# Fitting a minibinder to GMP synthase

A histidine sits on a surface loop of our target, GMP synthase [glutamine-hydrolyzing] from Prosthecochloris, offering a ring that can both pack and hydrogen-bond. Nearby helices and strands complete the site.

Target sequence: MPLNPLLILQHVAHEGPGLFGEFLKVKNIGVDIVNIYDAHCLPNPSDYKAVITLGGPQSANDRDAAMQRELRNLERILRDEIPYLGVCLGMQTLVQAAGGQVVPCRTKETGWHRANGSPYHVELTVAGIQDPLLTELHPRIGVFQLHGETVELSTTTTLLGTAPDCTNQLVRVGSKAYGIQSHVELTRSMLEAWATIDPDLAQLDRTELTNTYALNATSYQATASSLFENFLAIAGI

Starting minibinder, 83 residues: MTFRIDPGATPEKYERYRRKFRELAERAKRGEVLSEDDLLYLLGYGIRMIGDNPDEAEEVRRLLISVFGEPPEVAFDRIRKLL

Folding the sequences together gives this model.
């Protein structure tokens, strides 16, 4: 019996697959979506061609049973070299499983713009330019940010993309495990929902948040499609 | 054309890089002052091409050194940090 090729791990209902889910639907690619906090155990990652872990409000430093299961599952993913893409919290748990650390940001990154008014971007390193995940993407990627923690990397982790306020924006562990701190997967409806739920976003002008999405939607969505298509190619999907 | 074994380095993707690289390189060769974004594109496509196709790598590297006066990886890091 064929299994779906892709497993998506979710931490909370409102932080769903977004544009990645839309891409999967358009391409008719099968996916199992599991909420880590609703499950007694996680699916075996070896049954899948790839695993994606989405963001959430939790911390990789939480000591509850669900977070500990996630971290142990990531150790298996890394040991067995299963293709992996973690977004936001999913990057942070990856880096921690790889021997790094998760620490508070010096400066929280929230919304579309830095405190000085300039847009958030991730700037690729030379390693990033050469990585198959980032094929055909611009070396400077416009992103949405929503995080109060950041990572410190171990020697097993390669920096692929950086930014002024938070150095460690896009990383690779081994050859096939990737983490991105920022959000490239938002739909407009996800942004609207997050703005009502997240305390940091609720302090921002909701109209400005949605107008900025609309102004950048073509390039933002193209970036998501290219990055995700490249990841699926790496995974053999 | 010879490609390294790499899931991201297909002939179709390489040709798209080559076309975009050529467009920007011709503008720079004519003496056009490229924006910082276009310079990052030129260097980024060039660095990808050097990595993906050994047969053209030396030619691409020489062209980028002639435009920037330094190795393309050095120029890329310098310009990226200015932004």
């Amino acid at each position: 019996m064929p299994l779906n090729p892709l497993l998506i791990l979710q931490h909370v209902a409102h932080e769903g697959p977004g544009l990645f889910g839309e891409f999967l639907k358009v391409k008719n690619i099968g996916v199992d979506i599991v909420n880590i906090y609703d499950a007694h155990c996680l699916p075996n990652p070896s049954d899948y061609k790839a695993v994606i872990t989405l963001g959430g409000p939790q911390s990789a430093n939480d000591r509850d049973a669900a977070m500990q299961r996630e971290l142990r599952n990531l150790e298996r993913i890394l040991r067995d070299e299963i293709p992996y893409l973690g977004v936001c919290l999913g990057m942070q748990t990856l880096v921690q499983a790889a021997g790094g650390q998760v620490v508070p940001c010096r400066t929280k990154e929230t919304g579309w713009h830095r405190a000085n008014g300039s847009p958030y971007h991730v700037e690729l390193t030379v390693a990033g330019i050469q990585d198959p995940l980032l094929t055909e993407l611009h070396p400077r990627i416009g992103v949405f940010q929503l995080h109060g923690e950041t990572v410190e990397l171990s020697t097993t982790t390669t920096l692929l993309g950086t930014a002024p306020d938070c150095t460690n924006q896009l990383v690779r562990v081994g050859s096939k495990a990737y983490g991105i701190q920022s959000h490239v997967e938002l739909t407009r409806s996800m942004l609207e929902a997050w703005a009502t739920i997240d305390p940091d976003l609720a302090q921002l002008d909701r109209t400005e948040l949605t107008n900025t999405y609309a102004l950048n939607a073509t390039s933002y969505q193209a970036t998501a499609s290219s990055l995700f298509e490249n990841f699926l190619a790496i995974a053999g999907i | 054309m010879t490609f390294r074994i790499d899931p991201g380095a297909t002939p179709e993707k390489y040709e798209r890089y080559r076309r975009k690289f050529r467009e920007l390189a011709e503008r720079a060769k004519r003496g056009e002052v490229l924006s910082e974004d276009d310079l990052l594109y030129l260097l980024g496509y060039g660095i990808r091409m050097i990595g993906d196709n050994p047969d053209e790598a030396e030619e691409v590297r020489r062209l980028l050194i002639s435009v920037f006066g330094e190795p393309p990886e050095v120029a890329f890091d310098r310009i990226r940090k200015l932004l």

Every structure and every verdict on binding here is computed rather than measured. Each candidate makes substitutions in the binder and is compared with the parent sequence, the best design so far.

## 1. R80K

Arg80, on the binder's fourth helix, becomes lysine. The starting design has no reliable docked position, so its contacts are unknown. I'd call R80K a predicted loser for binding the target. Keeping the positive charge is apparently not enough, and the parent sequence stands.

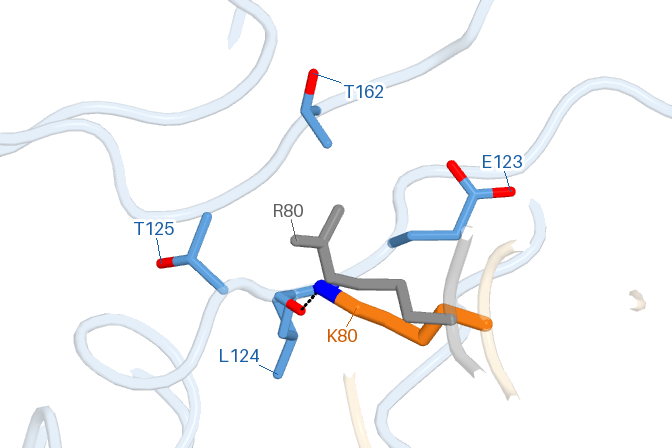
R80K near target Glu123 and Leu124, with the old side chain gray, the new one orange and target residues blue. Dashes in these pictures mark polar contacts in a single prediction; a bond that most other predictions lack is treated as absent in the text.

## 2. L83W

The binder's terminal Leu83, with no known partners, becomes tryptophan. The L83W variant is predicted to leave this binder about as able to bind the target. The larger ring does not settle the docking, and leucine stays.

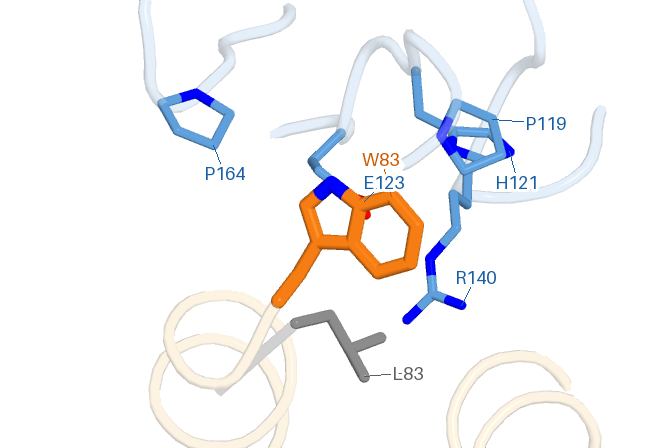
L83W beside target His121, Glu123 and Arg140.

## 3. R48M

Methionine replaces Arg48 on the binder's second helix, whose contacts are also undefined. With R48M, the modelled complex seems more loosely bound. Losing arginine's polar tip may matter, but the placement is too uncertain to tell. Arginine stays.

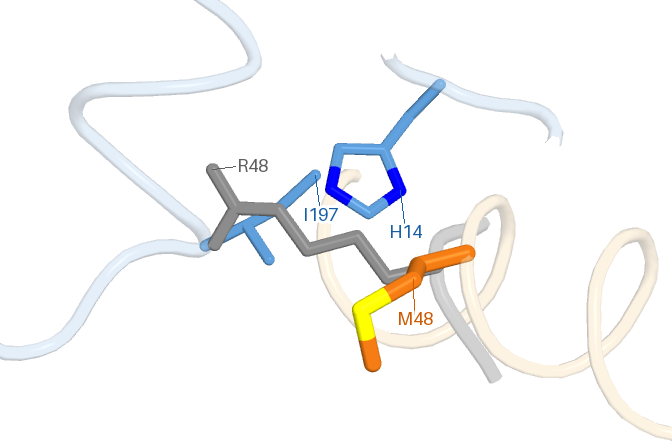
R48M near target His14 and Ile197, with the old binder laid onto the new pose.

## 4. Y41W

Binder Tyr41, on the second helix and without assignable contacts, grows into tryptophan. I'd expect Y41W to be a loser for binding. No dependable structure explains why, and the substitution is dropped.

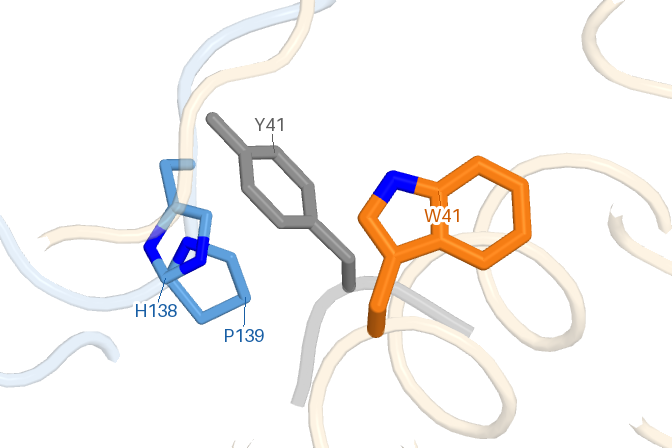
Y41W beside target His138 and Pro139.

## 5. D6R and Y41K

The binder's loop residue Asp6 and helical Tyr41, neither with established partners, both become positively charged. This variant is predicted to bind about as well as the parent sequence. Docking stays unresolved, and the two effects could be small or could cancel. Neither substitution is kept.

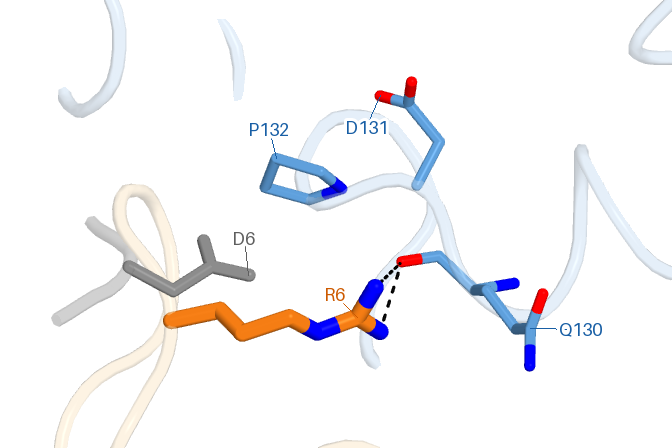
D6R near target Gln130, Asp131 and Pro132.

## 6. D37M and F76V

Asp37 on the binder's second helix becomes methionine, and Phe76 on its fourth becomes valine. Neither has defined contacts. With this pair, the computed complex seems looser. Its arrangement remains uncertain and neither substitution can be singled out, so both are dropped.

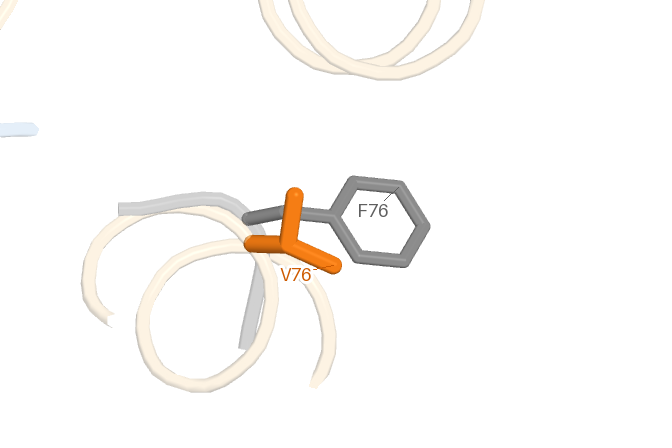
F76V with the old binder laid onto the new pose and no target residue close enough to draw.

## 7. F76Y

Binder Phe76, still without known partners, gains a hydroxyl. I'd call F76Y a big predicted winner for binding.

The binder now docks convincingly. Tyr76 rests against the target's Leu124, Ile129 and Pro139 and hydrogen-bonds to the Leu124 backbone. The ring probably suits this nonpolar patch, while the hydroxyl adds a directional bond that phenylalanine's side chain cannot make. This candidate becomes the parent sequence.

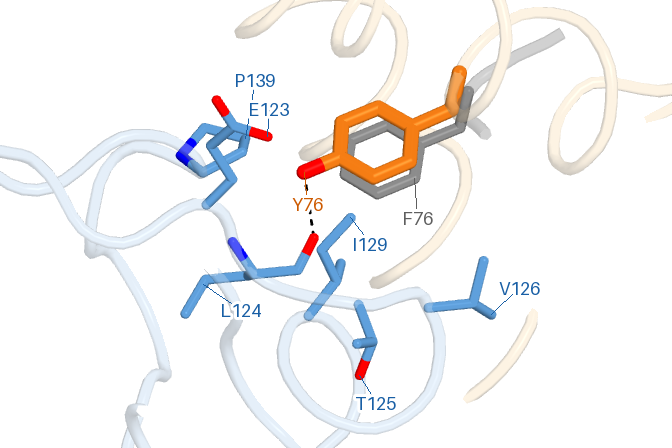
F76Y among target Leu124, Ile129 and Pro139.

## 8. R80H

Binder Arg80, now forming a salt bridge with the target's strand residue Glu123, becomes histidine. The R80H variant is predicted to be far less able to bind. Reliable docking disappears, perhaps because a shorter, mostly uncharged side chain cannot maintain the bridge. Arginine stays.

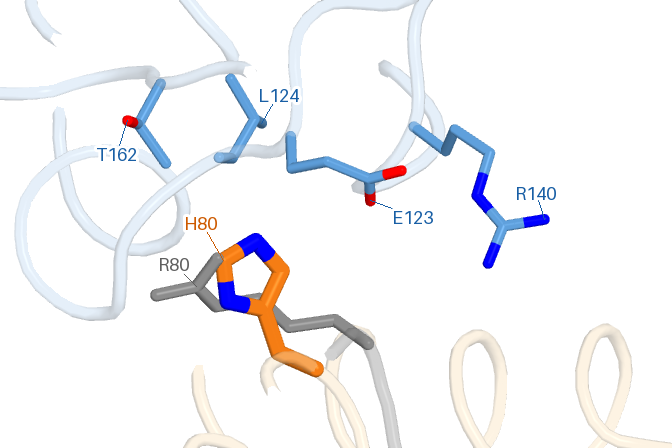
R80H near target Glu123, Arg140 and Thr162.

## 9. I47S

Serine replaces Ile47 on the binder's second helix. The isoleucine lies against target Ile129 and Gln130, with a backbone hydrogen bond to the latter. With I47S, the modelled complex seems much more loosely bound and loses its defined arrangement. Serine likely offers too little nonpolar surface to cover this target helix, and it is dropped.

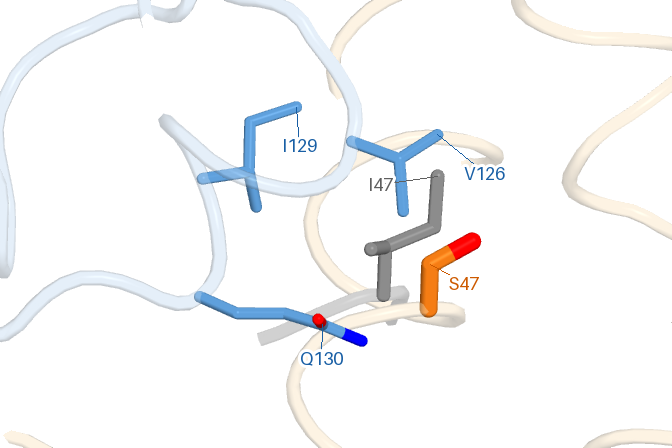
I47S beside target Val126, Ile129 and Gln130.

## 10. G44Q and R48T

Both substitutions fall on the binder's second helix. Gly44 grazes target Ile129 and Pro139. Arg48 hydrogen-bonds to the target backbone at Ile129, Gln130 and Asp131, and leans on Ile129, Gln130 and Thr135.

I'd call this pair a heavy predicted loser. No trustworthy docking remains. Glutamine may crowd a close approach, threonine may fall short of the backbone, or both. Neither is kept.

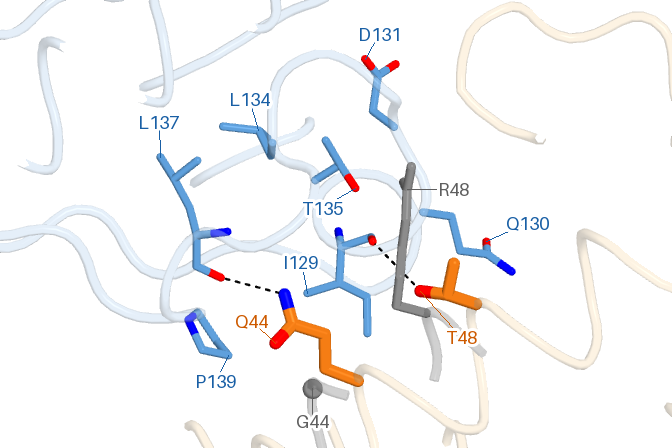
G44Q and R48T near target Ile129, Gln130, Thr135 and Pro139.

## 11. Y41N

Binder Tyr41, which rests on the target's loop histidine, His138, becomes asparagine. The Y41N variant is expected to bind about equally well. Asn41 only brushes target His138 and Pro139, and binder Asp37 and Leu40 lose their contacts with that histidine. The tyrosine ring seems dispensable, but the parent sequence stands.

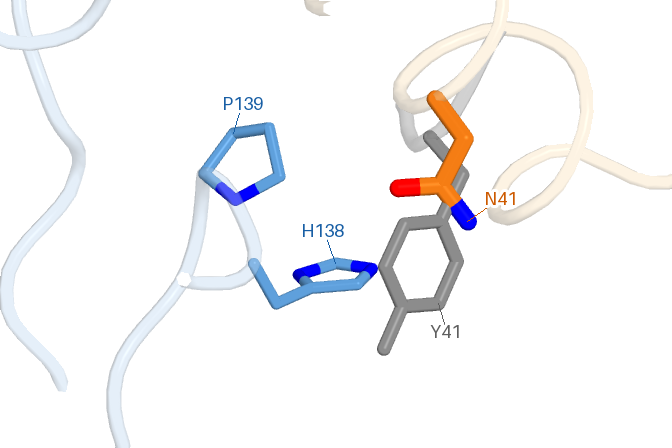
Y41N beside target His138 and Pro139.

## 12. Y41A

The same Tyr41, lying against target His138, now shrinks to alanine. With Y41A, the modelled complex seems much more tightly bound.

Ala41 only skims target His138 and Pro139. Binder Arg16 gains packing against target Glu136, while binder Tyr17 and Ile47 lose hydrogen bonds to target Thr135 and Gln130, respectively, and binder Leu40 leaves the histidine. These contacts do not explain the gain. A small, helix-favoring residue may seat beside the loop better than tyrosine or asparagine. Y41A joins the parent sequence.

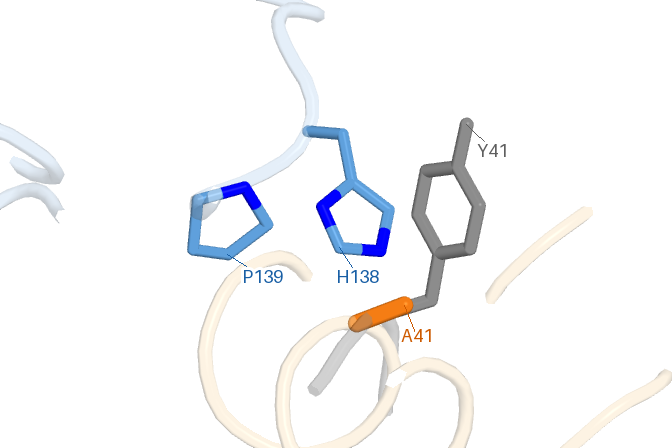
Y41A beside target His138 and Pro139.

## 13. P7R and R16Y

Pro7, in a binder loop, nestles against target Ala233 and Ile234. Arg16, on the binder's first helix, packs and forms a salt bridge with target Glu136. I'd expect P7R with R16Y to be a loser for binding.

Arg7 merely grazes target Gln130 and Pro132, and Tyr16 hardly reaches Glu136. Binder Arg48 gains a hydrogen bond to the target's Thr135 backbone, but the lost packing, the lost charge pair or both probably outweigh it. Neither substitution is kept.

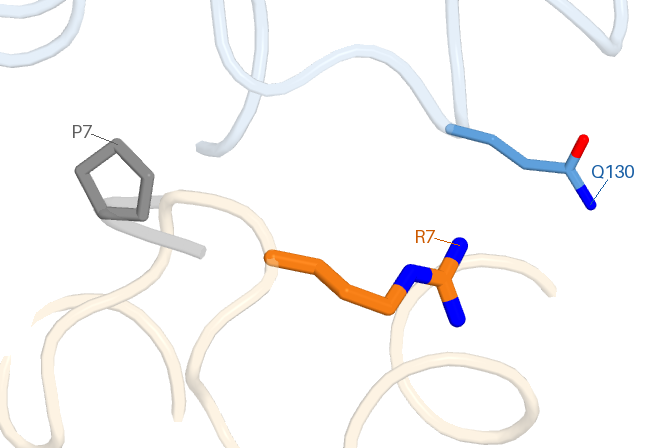
P7R near target Gln130, with the old binder laid onto the new pose.

## 14. E36W and R48N

On the binder's second helix, Glu36 forms a salt bridge with target Arg140, and Arg48 holds the target backbone from Ile129 to Asp131. The variant carrying E36W and R48N is predicted to be far less able to bind. Its placement becomes uncertain. Losing either polar anchor could be responsible, and both original residues stay.

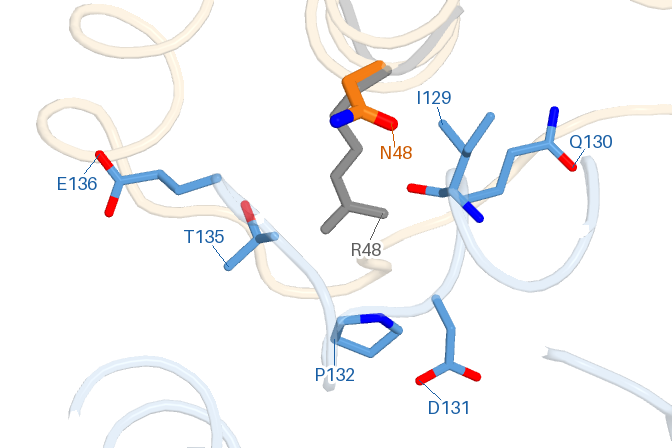
R48N near target Ile129, Gln130 and Asp131, with the variant laid onto the earlier design's pose.

## 15. R80Q

Glutamine replaces binder Arg80, which in this parent sequence only brushes target Glu123, Leu124, Thr125 and Thr162. With R80Q, the computed complex seems more loosely bound. Yet Gln80 packs against Glu123 and hydrogen-bonds to the Leu124 backbone, so the contacts do not account for the decline. The substitution is dropped.

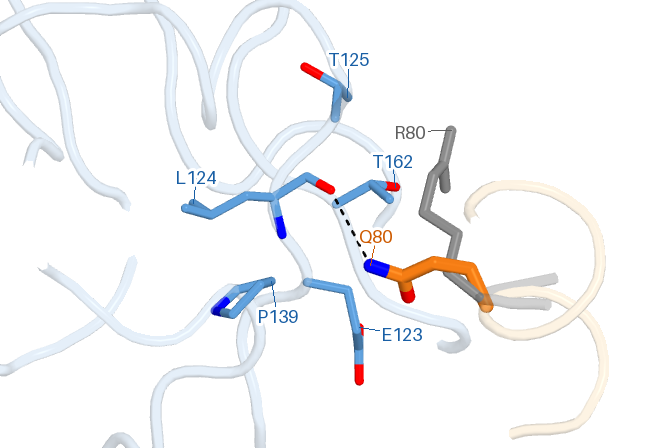
R80Q near target Glu123, Leu124 and Thr162.

## 16. Y45Q

Tyr45, on the binder's second helix, lightly touches target Glu136, Leu137 and His138, and here becomes glutamine. I'd call Y45Q a big predicted loser.

Gln45 makes no lasting target contact. Binder Leu40 regains its packing and Ile47 its backbone hydrogen bond, but binder Arg16 and Tyr17 stop packing against target Glu136. The ring may help position the first helix, so a light contact need not mean a minor role. Tyrosine stays.

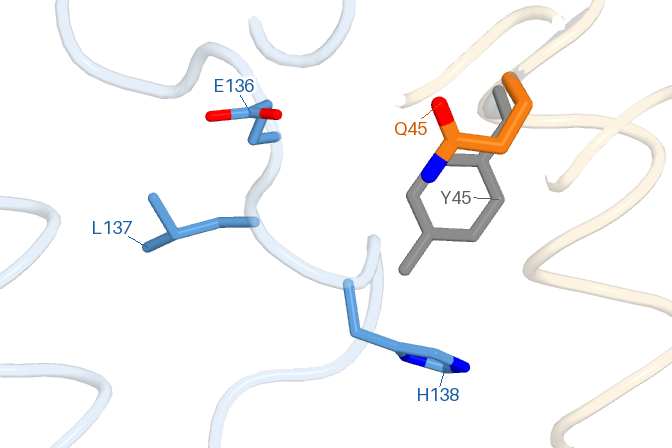
Y45Q beside target Glu136, Leu137 and His138.

## 17. D77L and R80V

Two charged residues on the binder's fourth helix turn nonpolar. Asp77 only grazes target Val126, and Arg80 skims target Glu123 and its neighbors. This variant is predicted to leave the binder better able to bind.

Leu77 now packs against Val126, and Val80 against Glu123. Binder Tyr76 adds a hydrogen bond to the target's Pro139 backbone. Binder Leu40 returns to target His138 and Ile47 renews its backbone bond to target Gln130, though binder Leu83 leaves target Arg140. Better nonpolar packing is a plausible reason, but neither substitution is tested alone. Both enter the parent sequence.

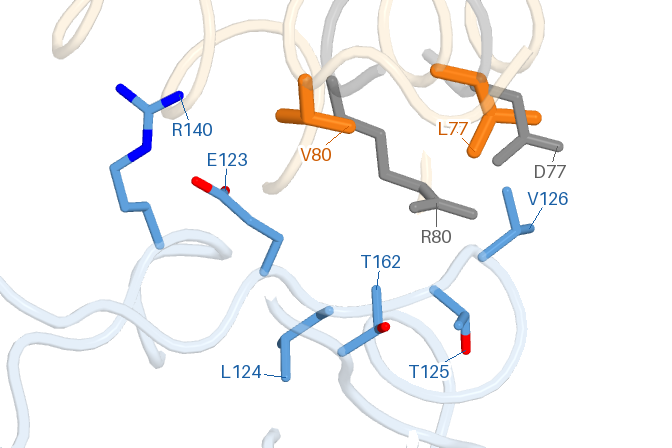
D77L and R80V near target Glu123 and Val126.

## 18. L40W

Leu40, on the binder's second helix against target His138 and Arg140, becomes tryptophan. With L40W, the modelled complex seems far more loosely bound.

Trp40 keeps those partners and adds target Glu123 and Pro139. However, binder Tyr76 loses its hydrogen bond to Pro139, and binder Leu77 and Val80 lose their packing. The bulky ring probably displaces the fourth helix. Leucine stays.

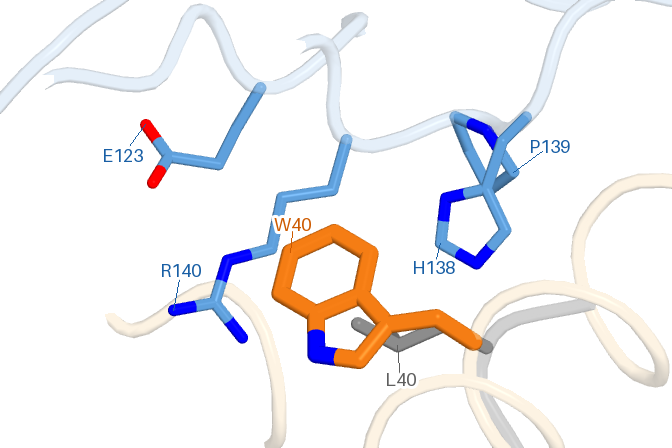
L40W among target Glu123, His138, Pro139 and Arg140.

## What the predictions favor

The best design is candidate 17, which carries Y41A, F76Y, D77L and R80V. It has a confidently modelled interface and is predicted to bind far better than the start.

Final sequence: MTFRIDPGATPEKYERYRRKFRELAERAKRGEVLSEDDLLALLGYGIRMIGDNPDEAEEVRRLLISVFGEPPEVAYLRIVKLL

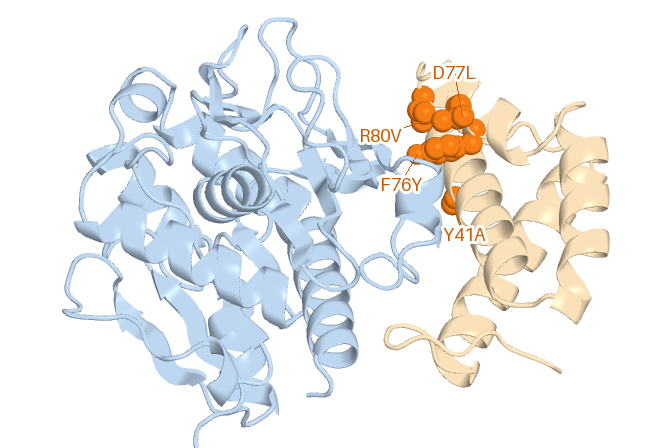
The whole final complex, with the target pale blue, the binder pale orange and side chains that differ from the start as orange spheres.

At the center, the predictions favor tyrosine at binder position 76, covering the target's Leu124, Ile129 and Pro139 while bonding to backbone. Along the target helix bearing Ile129, they favor a substantial nonpolar residue at binder position 47 and probably a long hydrogen-bond donor, arginine, at 48. Binder Leu77 and Val80 are favored as a pair.

Facing the target's histidine loop, the preferred binder residues are a moderate-sized leucine at 40, a small alanine at 41 and an aromatic tyrosine at 45. Around the edge, the model pairs binder Arg16 with target Glu136, and binder Glu36 and Asp37 with target Arg140, while binder Pro7 covers target Ala233 and Ile234. No candidate isolates those edge contributions.

The predictions argue against tryptophan at binder positions 40 and 41, smaller polar replacements at 45 and 47, removing Arg48, and lysine, histidine or glutamine at 80. They also disfavor bulk that gains contacts of its own at the expense of the fourth helix's fit.